Biochemist: The target is a lipoate–protein ligase from the TACK group of archaea, and the sequence may be only one domain of it. What kind of surface does the binder, a nanobody, cover?

Structural biologist: It is a mostly helical face, edged by loops and a short piece of strand. Acidic side chains dominate, with an arginine among them, and a tryptophan, an isoleucine and a leucine offer greasy contact.

Biochemist: Here are the two chains, each numbered sequentially from its first residue.

Target: MKVIRSKAGKTLEIRLELDGNLIKEVEISGDFMVFPSDAIEELERKLKGRALGEHEGVVREVLRKAELVGITEDDIIDAIWDVAGS
Starting nanobody: QVQLVESGGGLVQAGDSLRLSCAASGRTDSITMMGWFRQAPGKERERVASIEWSGGITDYADSVKGRFTISRDNAKRTLYLQMNTLKPEDTAVYYCAALDENAQLYWGQGTQVTVSS

Co-folded model of the target and the binder:
């Protein structure tokens, strides 16, 4: 697990598990808000089985219909890159 | 196994353009994606733009969309970043990055871009 601060000072927590280049598990949490409330769970589900790097498009697609408060789509994309690069 | 060398940085004025280059060498046949990241003093490193090696799908950070263009030249194994309408907020060290098929990330040493008002 890795904890990352967004540019707005909100906490964004990422747990990432890879199998080769594929995302095996991902958990996304923090002190941000999202509407609808299950949008992050949908994102986590859609990221499973995708190659690292493809997460950029998946984040854009899933969260296009969501409202985020405290973080941005870029924050999530960047946090996944940061965790994968550790 | 992959070496990345950035060039093209410098000091420019707001509104100017710059083009960054990244020459890739070594075992480049397993690269699946490349991109540009940047880090300003006292800030976290952030993604600027990315390009999937196969298919050429790109993504941009919201802060640069419409102003920056990522591209590549397969024959030269070179990645580019065209930066138009530069702002003081774009001041940072810009890093080239490559991702291989095993999710290994490779980084260049960076090139400084400074935009004065």
């Amino acid at each position: 697990m890795k904890v990352i601060r967004s540019k707005a000072g909100k906490t964004l927590e990422i747990r990432l598990e890879l199998d080769g280049n594929l995302i095996k598990e991902v958990e996304i949490s923090g002190d941000f808000m999202v509407f609808p409330s299950d949008a992050i769970e949908e994102l986590e589900r859609k990221l499973k089985g995708r190659a690292l790097g493809e997460h950029e498009g998946v984040v854009r697609e899933v969260l296009r219909k969501a409202e985020l408060v405290g973080i941005t789509e870029d924050d999530i994309i960047d946090a996944i890159w940061d965790v994968a690069g550790s | 196994q992959v070496q990345l060398v950035e060039s093209g940085g410098g000091l420019v004025q707001a509104g100017d353009s710059l083009r960054l280059s990244c020459a890739a060498s070594g075992r480049t046949d397993s690269i699946t994606m490349m991109g540009w990241f940047r880090q300003a003093p006292g800030k976290e490193r952030e993604r600027v733009a990315s390009i999937e090696w196969s298919g050429g799908i790109t993504d941009y950070a919201d802060s640069v969309k419409g102003r920056f263009t990522i591209s590549r030249d397969n024959a030269k194994r070179t990645l580019y970043l065209q930066m138009n309408t530069l702002k003081p907020e774009d001041t940072a060290v810009y890093y080239c990055a490559a991702l291989d098929e095993n999710a290994q990330l490779y980084w260049g040493q960076g090139t400084q871009v400074t935009v004065s008002s």

Structural biologist: In the starting model, the nanobody's Met33, Phe37, Leu99 and Leu105 pack on the target's Trp81. Its Arg47 forms salt bridges with the target's Glu56, Asp74 and Asp78, and its Asp59 pairs with the target's Arg60. All structures and binding effects here are computed, not measured, and only experiments could confirm them.

Biochemist: Begin with CDR2, one of the three binding loops. What does Asp59→Leu do?

Structural biologist: It is predicted to destabilize the complex severely, so the starting design remains the current lead. Asp59 forms a salt bridge with the target's Arg60 and packs on Glu56, despite sharing Glu56's negative charge. The model finds no reliable placement for Leu59. A likely reason is that leucine has no charge to offer Arg60.

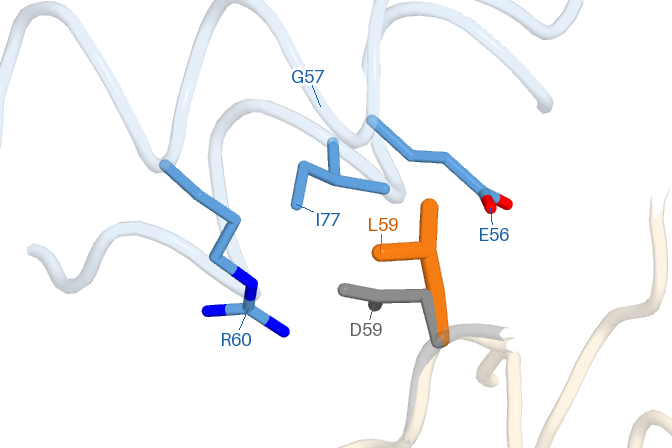
Asp59→Leu, laid onto the earlier design's pose, with the old side chain gray, the new one orange and the target's Glu56, Gly57, Arg60 and Ile77 blue. Each close-up shows one of several predicted models, with close polar atoms joined by dashes; only those that persist from model to model count as bonds in the text.

Biochemist: Also in CDR2, what about Ser50→Asp?

Structural biologist: This design is a far poorer predicted binder, and the current lead stays. Ser50 hydrogen-bonds to the target's Glu56. With Asp50 the pose is no longer dependable, perhaps because a second negative charge is unwelcome beside Glu56.

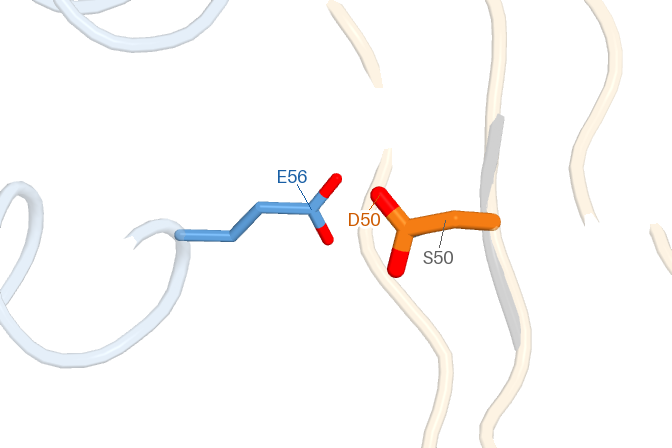
Ser50→Asp, laid onto the earlier design's pose, beside the target's Glu56.

Biochemist: Moving to CDR3, how does Leu105→Ile fare?

Structural biologist: Predicted affinity is higher, and this design becomes the current lead. Leu105 packs on the target's Trp81, and so does Ile105. Both are greasy side chains of the same size, so the listed contacts don't explain the gain.

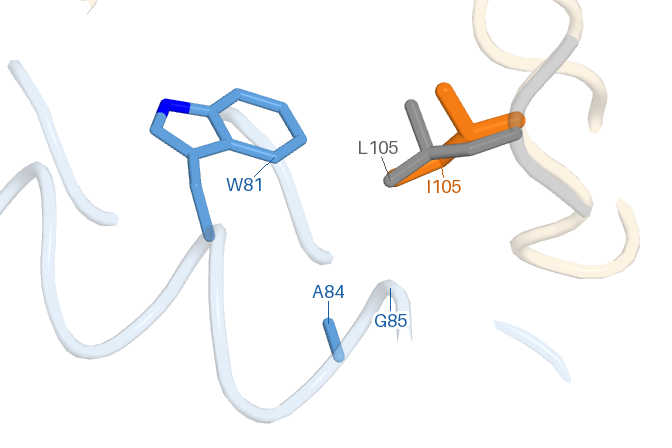
Leu105→Ile near the target's Trp81, Ala84 and Gly85.

Biochemist: The next design carries two mutations, Ser50→His + Leu99→Met, in CDR2 and CDR3.

Structural biologist: By the model, it is much less likely to bind, and neither mutation is kept. Ser50 supplies the hydrogen bond to the target's Glu56, while Leu99 packs on Leu52 and Trp81. Neither replacement can be placed with confidence. Since the two arrive together, the loss can't be assigned to one of them.

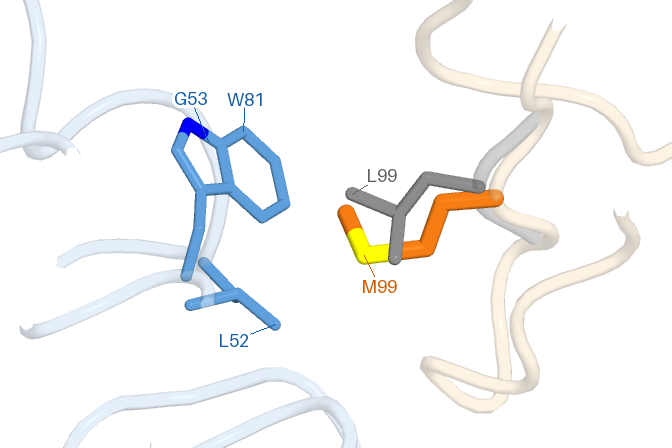
Leu99→Met, laid onto the earlier design's pose, near the target's Leu52, Gly53 and Trp81.

Biochemist: And Ala103→Asn in CDR3?

Structural biologist: Predicted affinity falls steeply, so Ala103 stays. This small residue packs on the target's Asn21, and the model gives no trustworthy position for Asn103. The larger side chain may simply lack room.

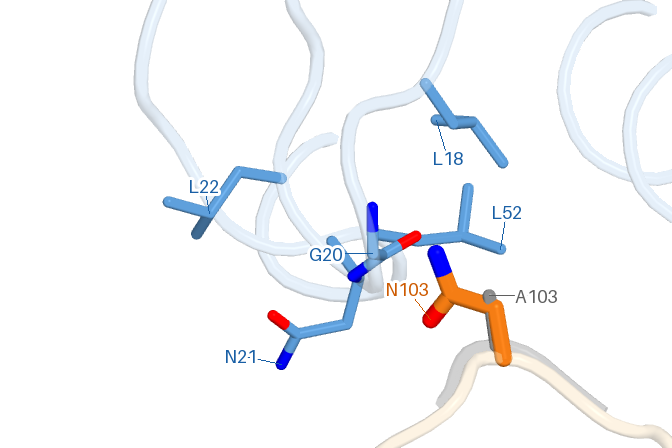
Ala103→Asn, laid onto the earlier design's pose, near the target's Leu18, Gly20, Asn21, Leu22 and Leu52.

Biochemist: CDR1 hasn't come up yet. What does Met33→Trp do?

Structural biologist: It is predicted to stabilize the complex, and it joins Ile105 in the current lead. Met33 packs on the target's Gly53 and Trp81. Trp33 keeps both contacts, then adds packing and a hydrogen bond to Glu56. The gain plausibly comes from a broad aromatic side chain that can also hydrogen-bond. In this model the binder's Glu52 also packs on the target's Glu54, a pairing of like charges.

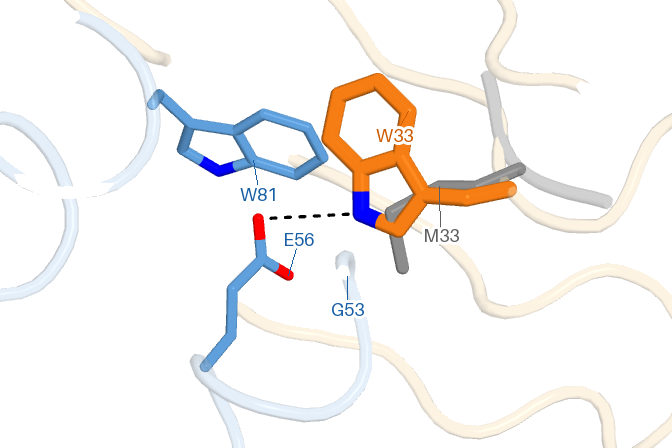
Met33→Trp near the target's Gly53, Glu56 and Trp81.

Biochemist: Back in CDR3, what about Glu101→Ile?

Structural biologist: Predicted affinity is essentially unchanged, so the mutation is not carried forward. Glu101 shares a backbone-to-backbone hydrogen bond with the target's Asn21. Ile101 loses it and only grazes Gly20 and Asn21. That suggests this hydrogen bond contributes little to the prediction.

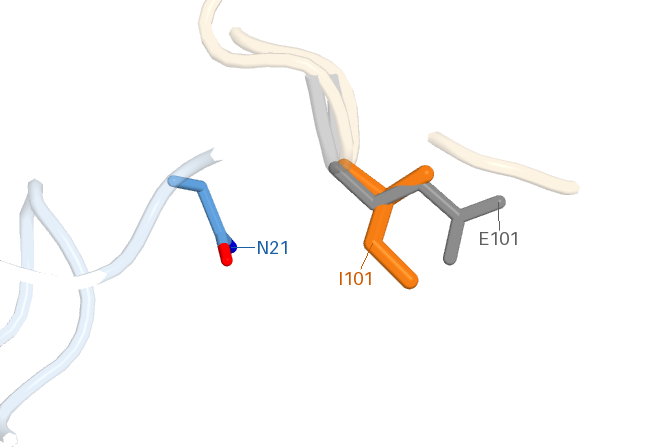
Glu101→Ile near the target's Asn21.

Biochemist: Next is a pair, Glu52→Leu + Glu101→Asp, in CDR2 and CDR3.

Structural biologist: The pair is a better predicted binder, and both mutations enter the current lead. Glu52 sits against the target's Glu54 with matching negative charge. Leu52 still packs on Glu54, and on Gly53 as well. Asp101, like Ile101 before it, has only slight contact with Asn21. Removing the like-charge clash at position 52 is a reasonable explanation, but the mutations are not tested separately.

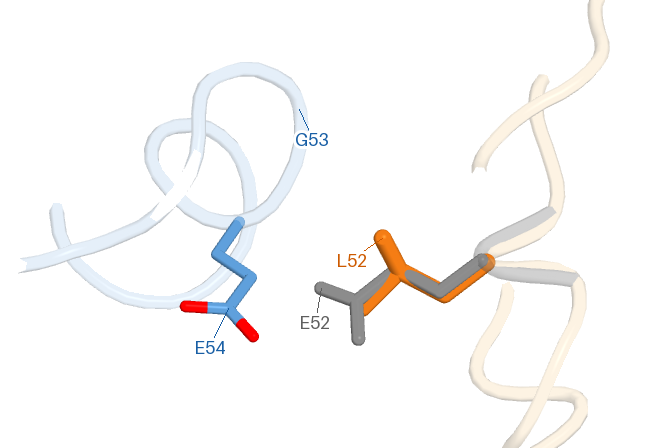
Glu52→Leu near the target's Gly53 and Glu54.

Biochemist: Then two in CDR2 together, Ser50→Tyr + Leu52→Phe?

Structural biologist: This design is predicted to bind far more weakly, and the current lead is unchanged. Ser50 hydrogen-bonds to the target's Glu56, and Leu52 packs on Gly53 and Glu54. The model is unsure where either new ring goes. Two much bulkier side chains may crowd this area, though which one matters more is unknown.

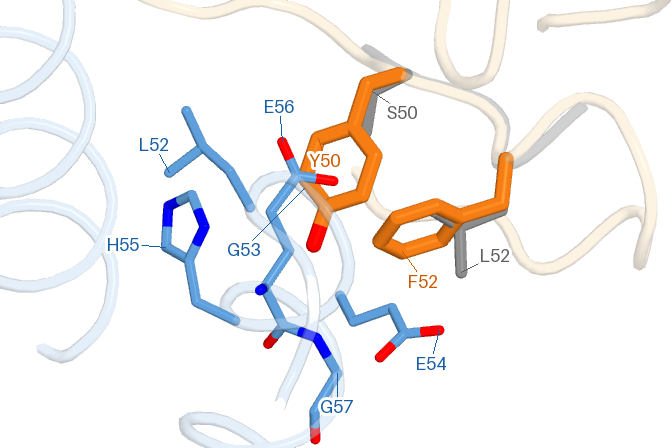
Ser50→Tyr and Leu52→Phe, laid onto the earlier design's pose, near the target's residues from Leu52 to Gly57.

Biochemist: At position 33 again, what happens with Trp33→Thr?

Structural biologist: The model predicts a less stable complex, so Trp33 stays. Thr33 still touches the target's Trp81 but gives up Gly53 and Glu56, including the hydrogen bond. Elsewhere, Arg47 loses its salt bridge with Glu56 and Ile105 its packing on Trp81. New contacts from Asp101 and Ala103 to Asn21 don't make up for this in the prediction. Threonine is probably too small to replace the tryptophan's contacts.

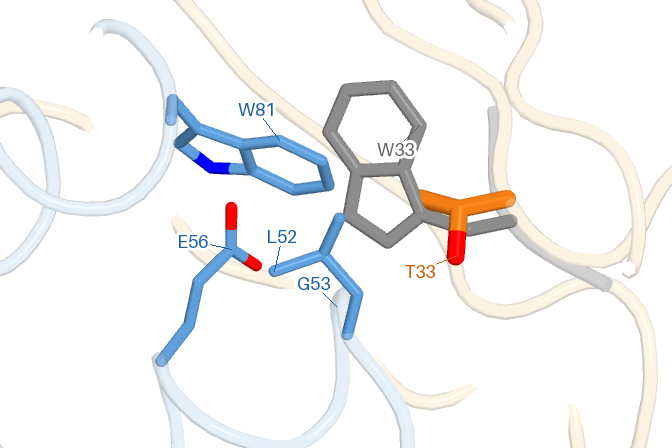
Trp33→Thr near the target's Leu52, Gly53, Glu56 and Trp81.

Biochemist: What about Leu99→Asn in CDR3?

Structural biologist: Predicted affinity drops by a large margin, and Leu99 is retained. It packs on the target's Leu52 and Trp81, both hydrophobic, whereas Asn99 has no confident placement. A polar side chain is likely a poor match for those neighbors.

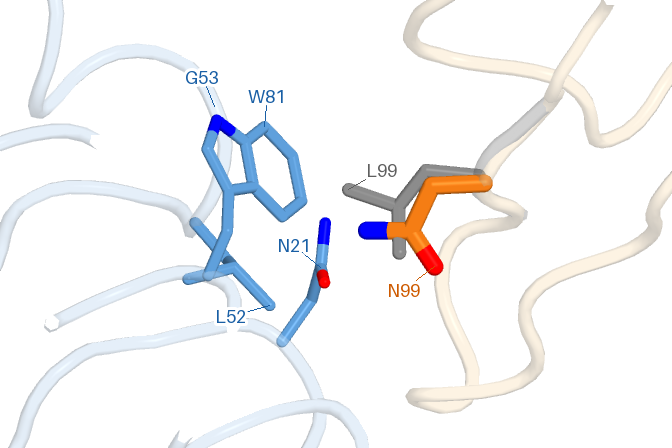
Leu99→Asn, laid onto the earlier design's pose, near the target's Asn21, Leu52, Gly53 and Trp81.

Biochemist: Another CDR3 pair: Asp101→Thr + Ile105→Asn.

Structural biologist: It is a much poorer predicted binder, and the current lead keeps both of its residues. Asp101 makes only marginal contact with the target's Asn21, while Ile105 packs on Trp81. Neither new side chain is placed reliably. Putting polar asparagine against Trp81 is a plausible cause, but the pairing leaves that unproven.

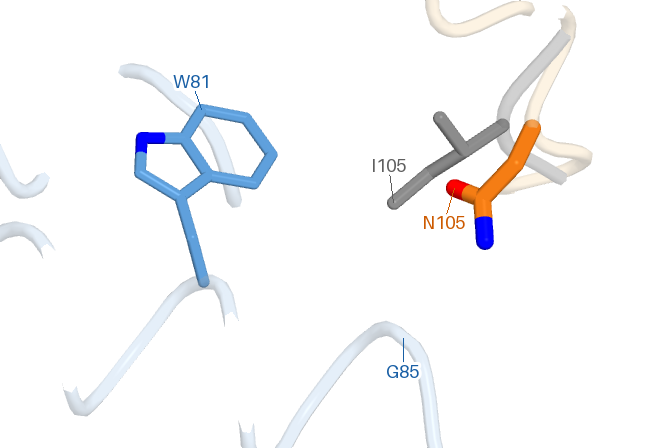
Ile105→Asn, laid onto the earlier design's pose, near the target's Trp81 and Gly85.

Biochemist: And Trp33→Phe + Ser50→His, across CDR1 and CDR2?

Structural biologist: By the model, this design is far less likely to bind, so neither mutation is adopted. Both original residues hydrogen-bond to the target's Glu56, and Trp33 also packs on Gly53 and Trp81. The new pose is too uncertain to read contacts from. Phenylalanine stays aromatic but can't hydrogen-bond through its side chain, which may matter. The histidine could equally be responsible.

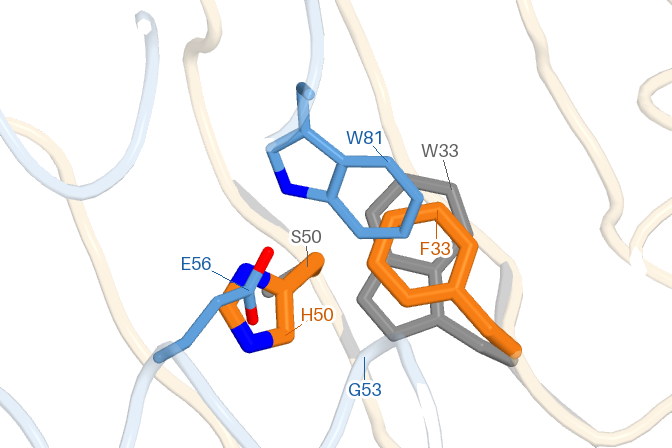
Trp33→Phe and Ser50→His, laid onto the earlier design's pose, near the target's Gly53, Glu56 and Trp81.

Biochemist: Ser50→Thr looks like a small change. How does it do?

Structural biologist: It is predicted to destabilize the complex strongly, and Ser50 remains. Thr50 keeps the hydrogen bond to the target's Glu56 and even packs on it, but Arg47's salt bridge with Glu56 disappears. That loss may contribute, though the contacts alone don't account for so large an effect.

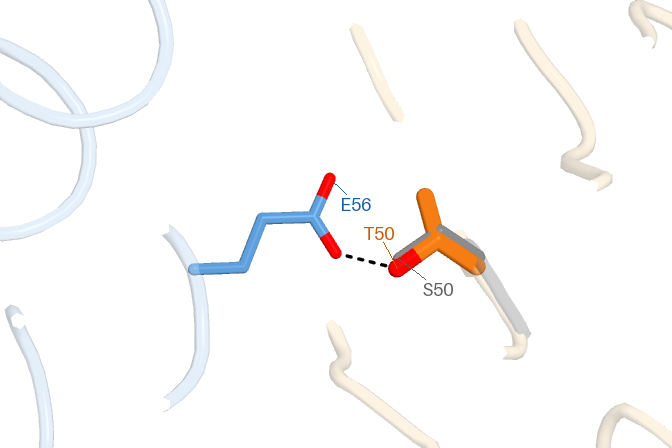
Ser50→Thr beside the target's Glu56.

Biochemist: Now a charged residue in CDR3, Leu99→Lys?

Structural biologist: The predicted loss of affinity is large, so the current lead stands. Leu99's packing on the target's Leu52 and Trp81 has no dependable counterpart in the model of Lys99. A positive charge probably suits that hydrophobic pair badly.

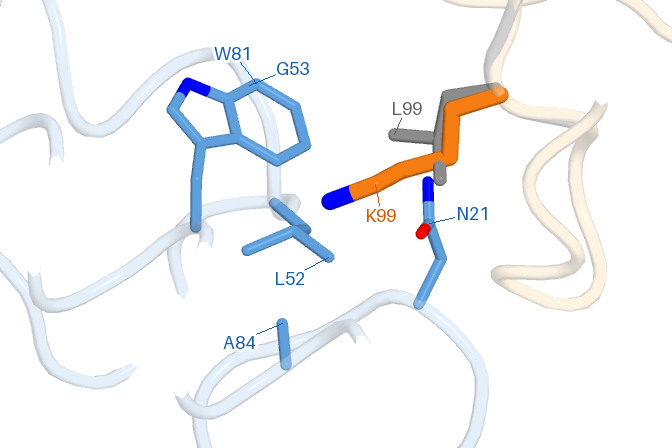
Leu99→Lys, laid onto the earlier design's pose, near the target's Asn21, Leu52, Gly53, Trp81 and Ala84.

Biochemist: And Asp101→Lys, also in CDR3?

Structural biologist: This design is a poorer predicted binder, and Asp101 stays. Lys101 gains a backbone-to-backbone hydrogen bond with the target's Asn21, and Ala103 now packs on Asn21. Yet Arg47 no longer forms its salt bridge with Glu56. Losing that charge pairing may outweigh the gains.

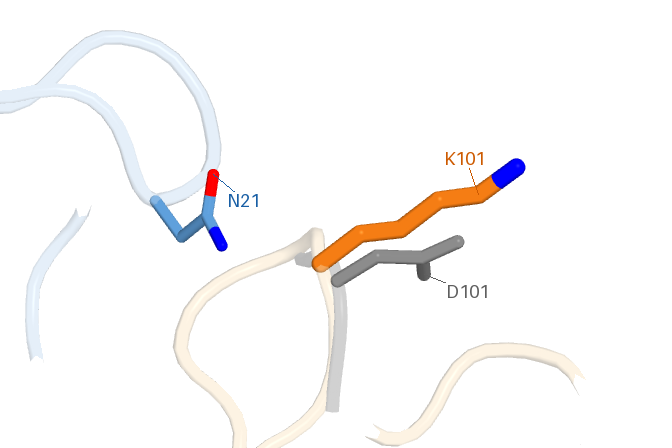
Asp101→Lys near the target's Asn21.

Biochemist: What of the CDR2 pair Ser50→Asp + Leu52→Gly?

Structural biologist: Predicted affinity is far lower, and the current lead is unaltered. Ser50's hydrogen bond to the target's Glu56 and Leu52's packing on Gly53 and Glu54 are both in question, as the model offers no firm pose. Asp50 alone is already strongly unfavorable in the starting design, so this pair says little about Gly52.

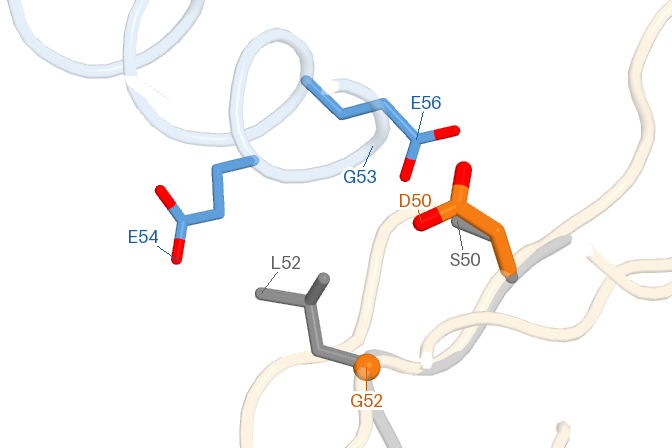
Ser50→Asp and Leu52→Gly, laid onto the earlier design's pose, near the target's Gly53, Glu54 and Glu56.

Biochemist: And Ala103→Leu in CDR3?

Structural biologist: The complex is predicted to be much less stable, and Ala103 is kept. In the current lead, its backbone hydrogen-bonds to the target's Asn21. Leu103 can't be positioned with confidence. Asn103 is also strongly unfavorable, so size is the likelier problem than polarity.

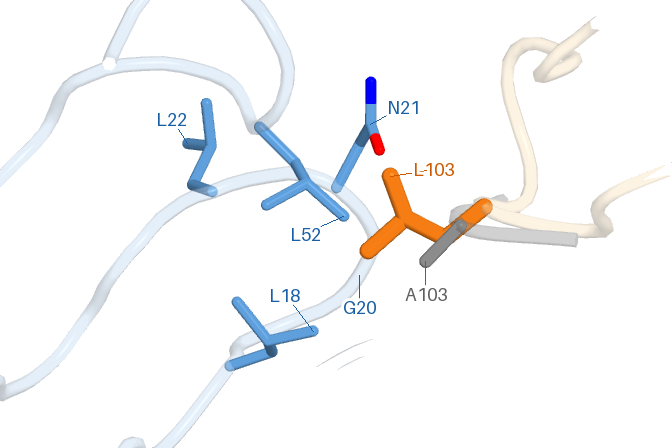
Ala103→Leu, laid onto the earlier design's pose, near the target's Leu18, Gly20, Asn21, Leu22 and Leu52.

Biochemist: Which design is the overall best, then?

Structural biologist: The one carrying Met33→Trp, Glu52→Leu, Glu101→Asp and Leu105→Ile. It is a far better predicted binder than the starting nanobody, and its modelled interface is confident.

Final nanobody: QVQLVESGGGLVQAGDSLRLSCAASGRTDSITWMGWFRQAPGKERERVASILWSGGITDYADSVKGRFTISRDNAKRTLYLQMNTLKPEDTAVYYCAALDDNAQIYWGQGTQVTVSS

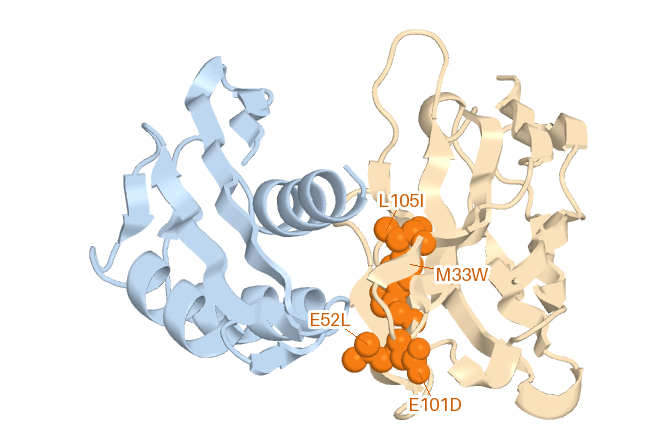
The whole final complex, with the target pale blue, the binder pale orange and the side chains that differ from the start shown as orange spheres.

Biochemist: So what does this target want from a binder?

Structural biologist: The predictions favor a greasy center around the target's Trp81. Position 33 does best with tryptophan, which also reaches Glu56. Position 99 favors leucine, and polar or charged replacements there fare badly. Position 105 favors isoleucine, slightly different in shape from leucine, while asparagine fails there only as part of a pair.

Biochemist: And around that center?

Structural biologist: Position 50 favors serine, as even threonine is costly. Position 59 needs its negative charge for the target's Arg60, judging by the one replacement tried. Position 103 calls for something as small as alanine, beside Asn21. Position 52 seems to prefer leucine over glutamate next to Glu54, though that gain comes with a second mutation. Position 101 is more tolerant, but lysine is unfavorable. Arg47 is never mutated, yet its salt bridges to Glu56, Asp74 and Asp78 look worth protecting. What to avoid is extra negative charge near Glu54 and Glu56, polar groups against Leu52 and Trp81, and bulk beside Asn21.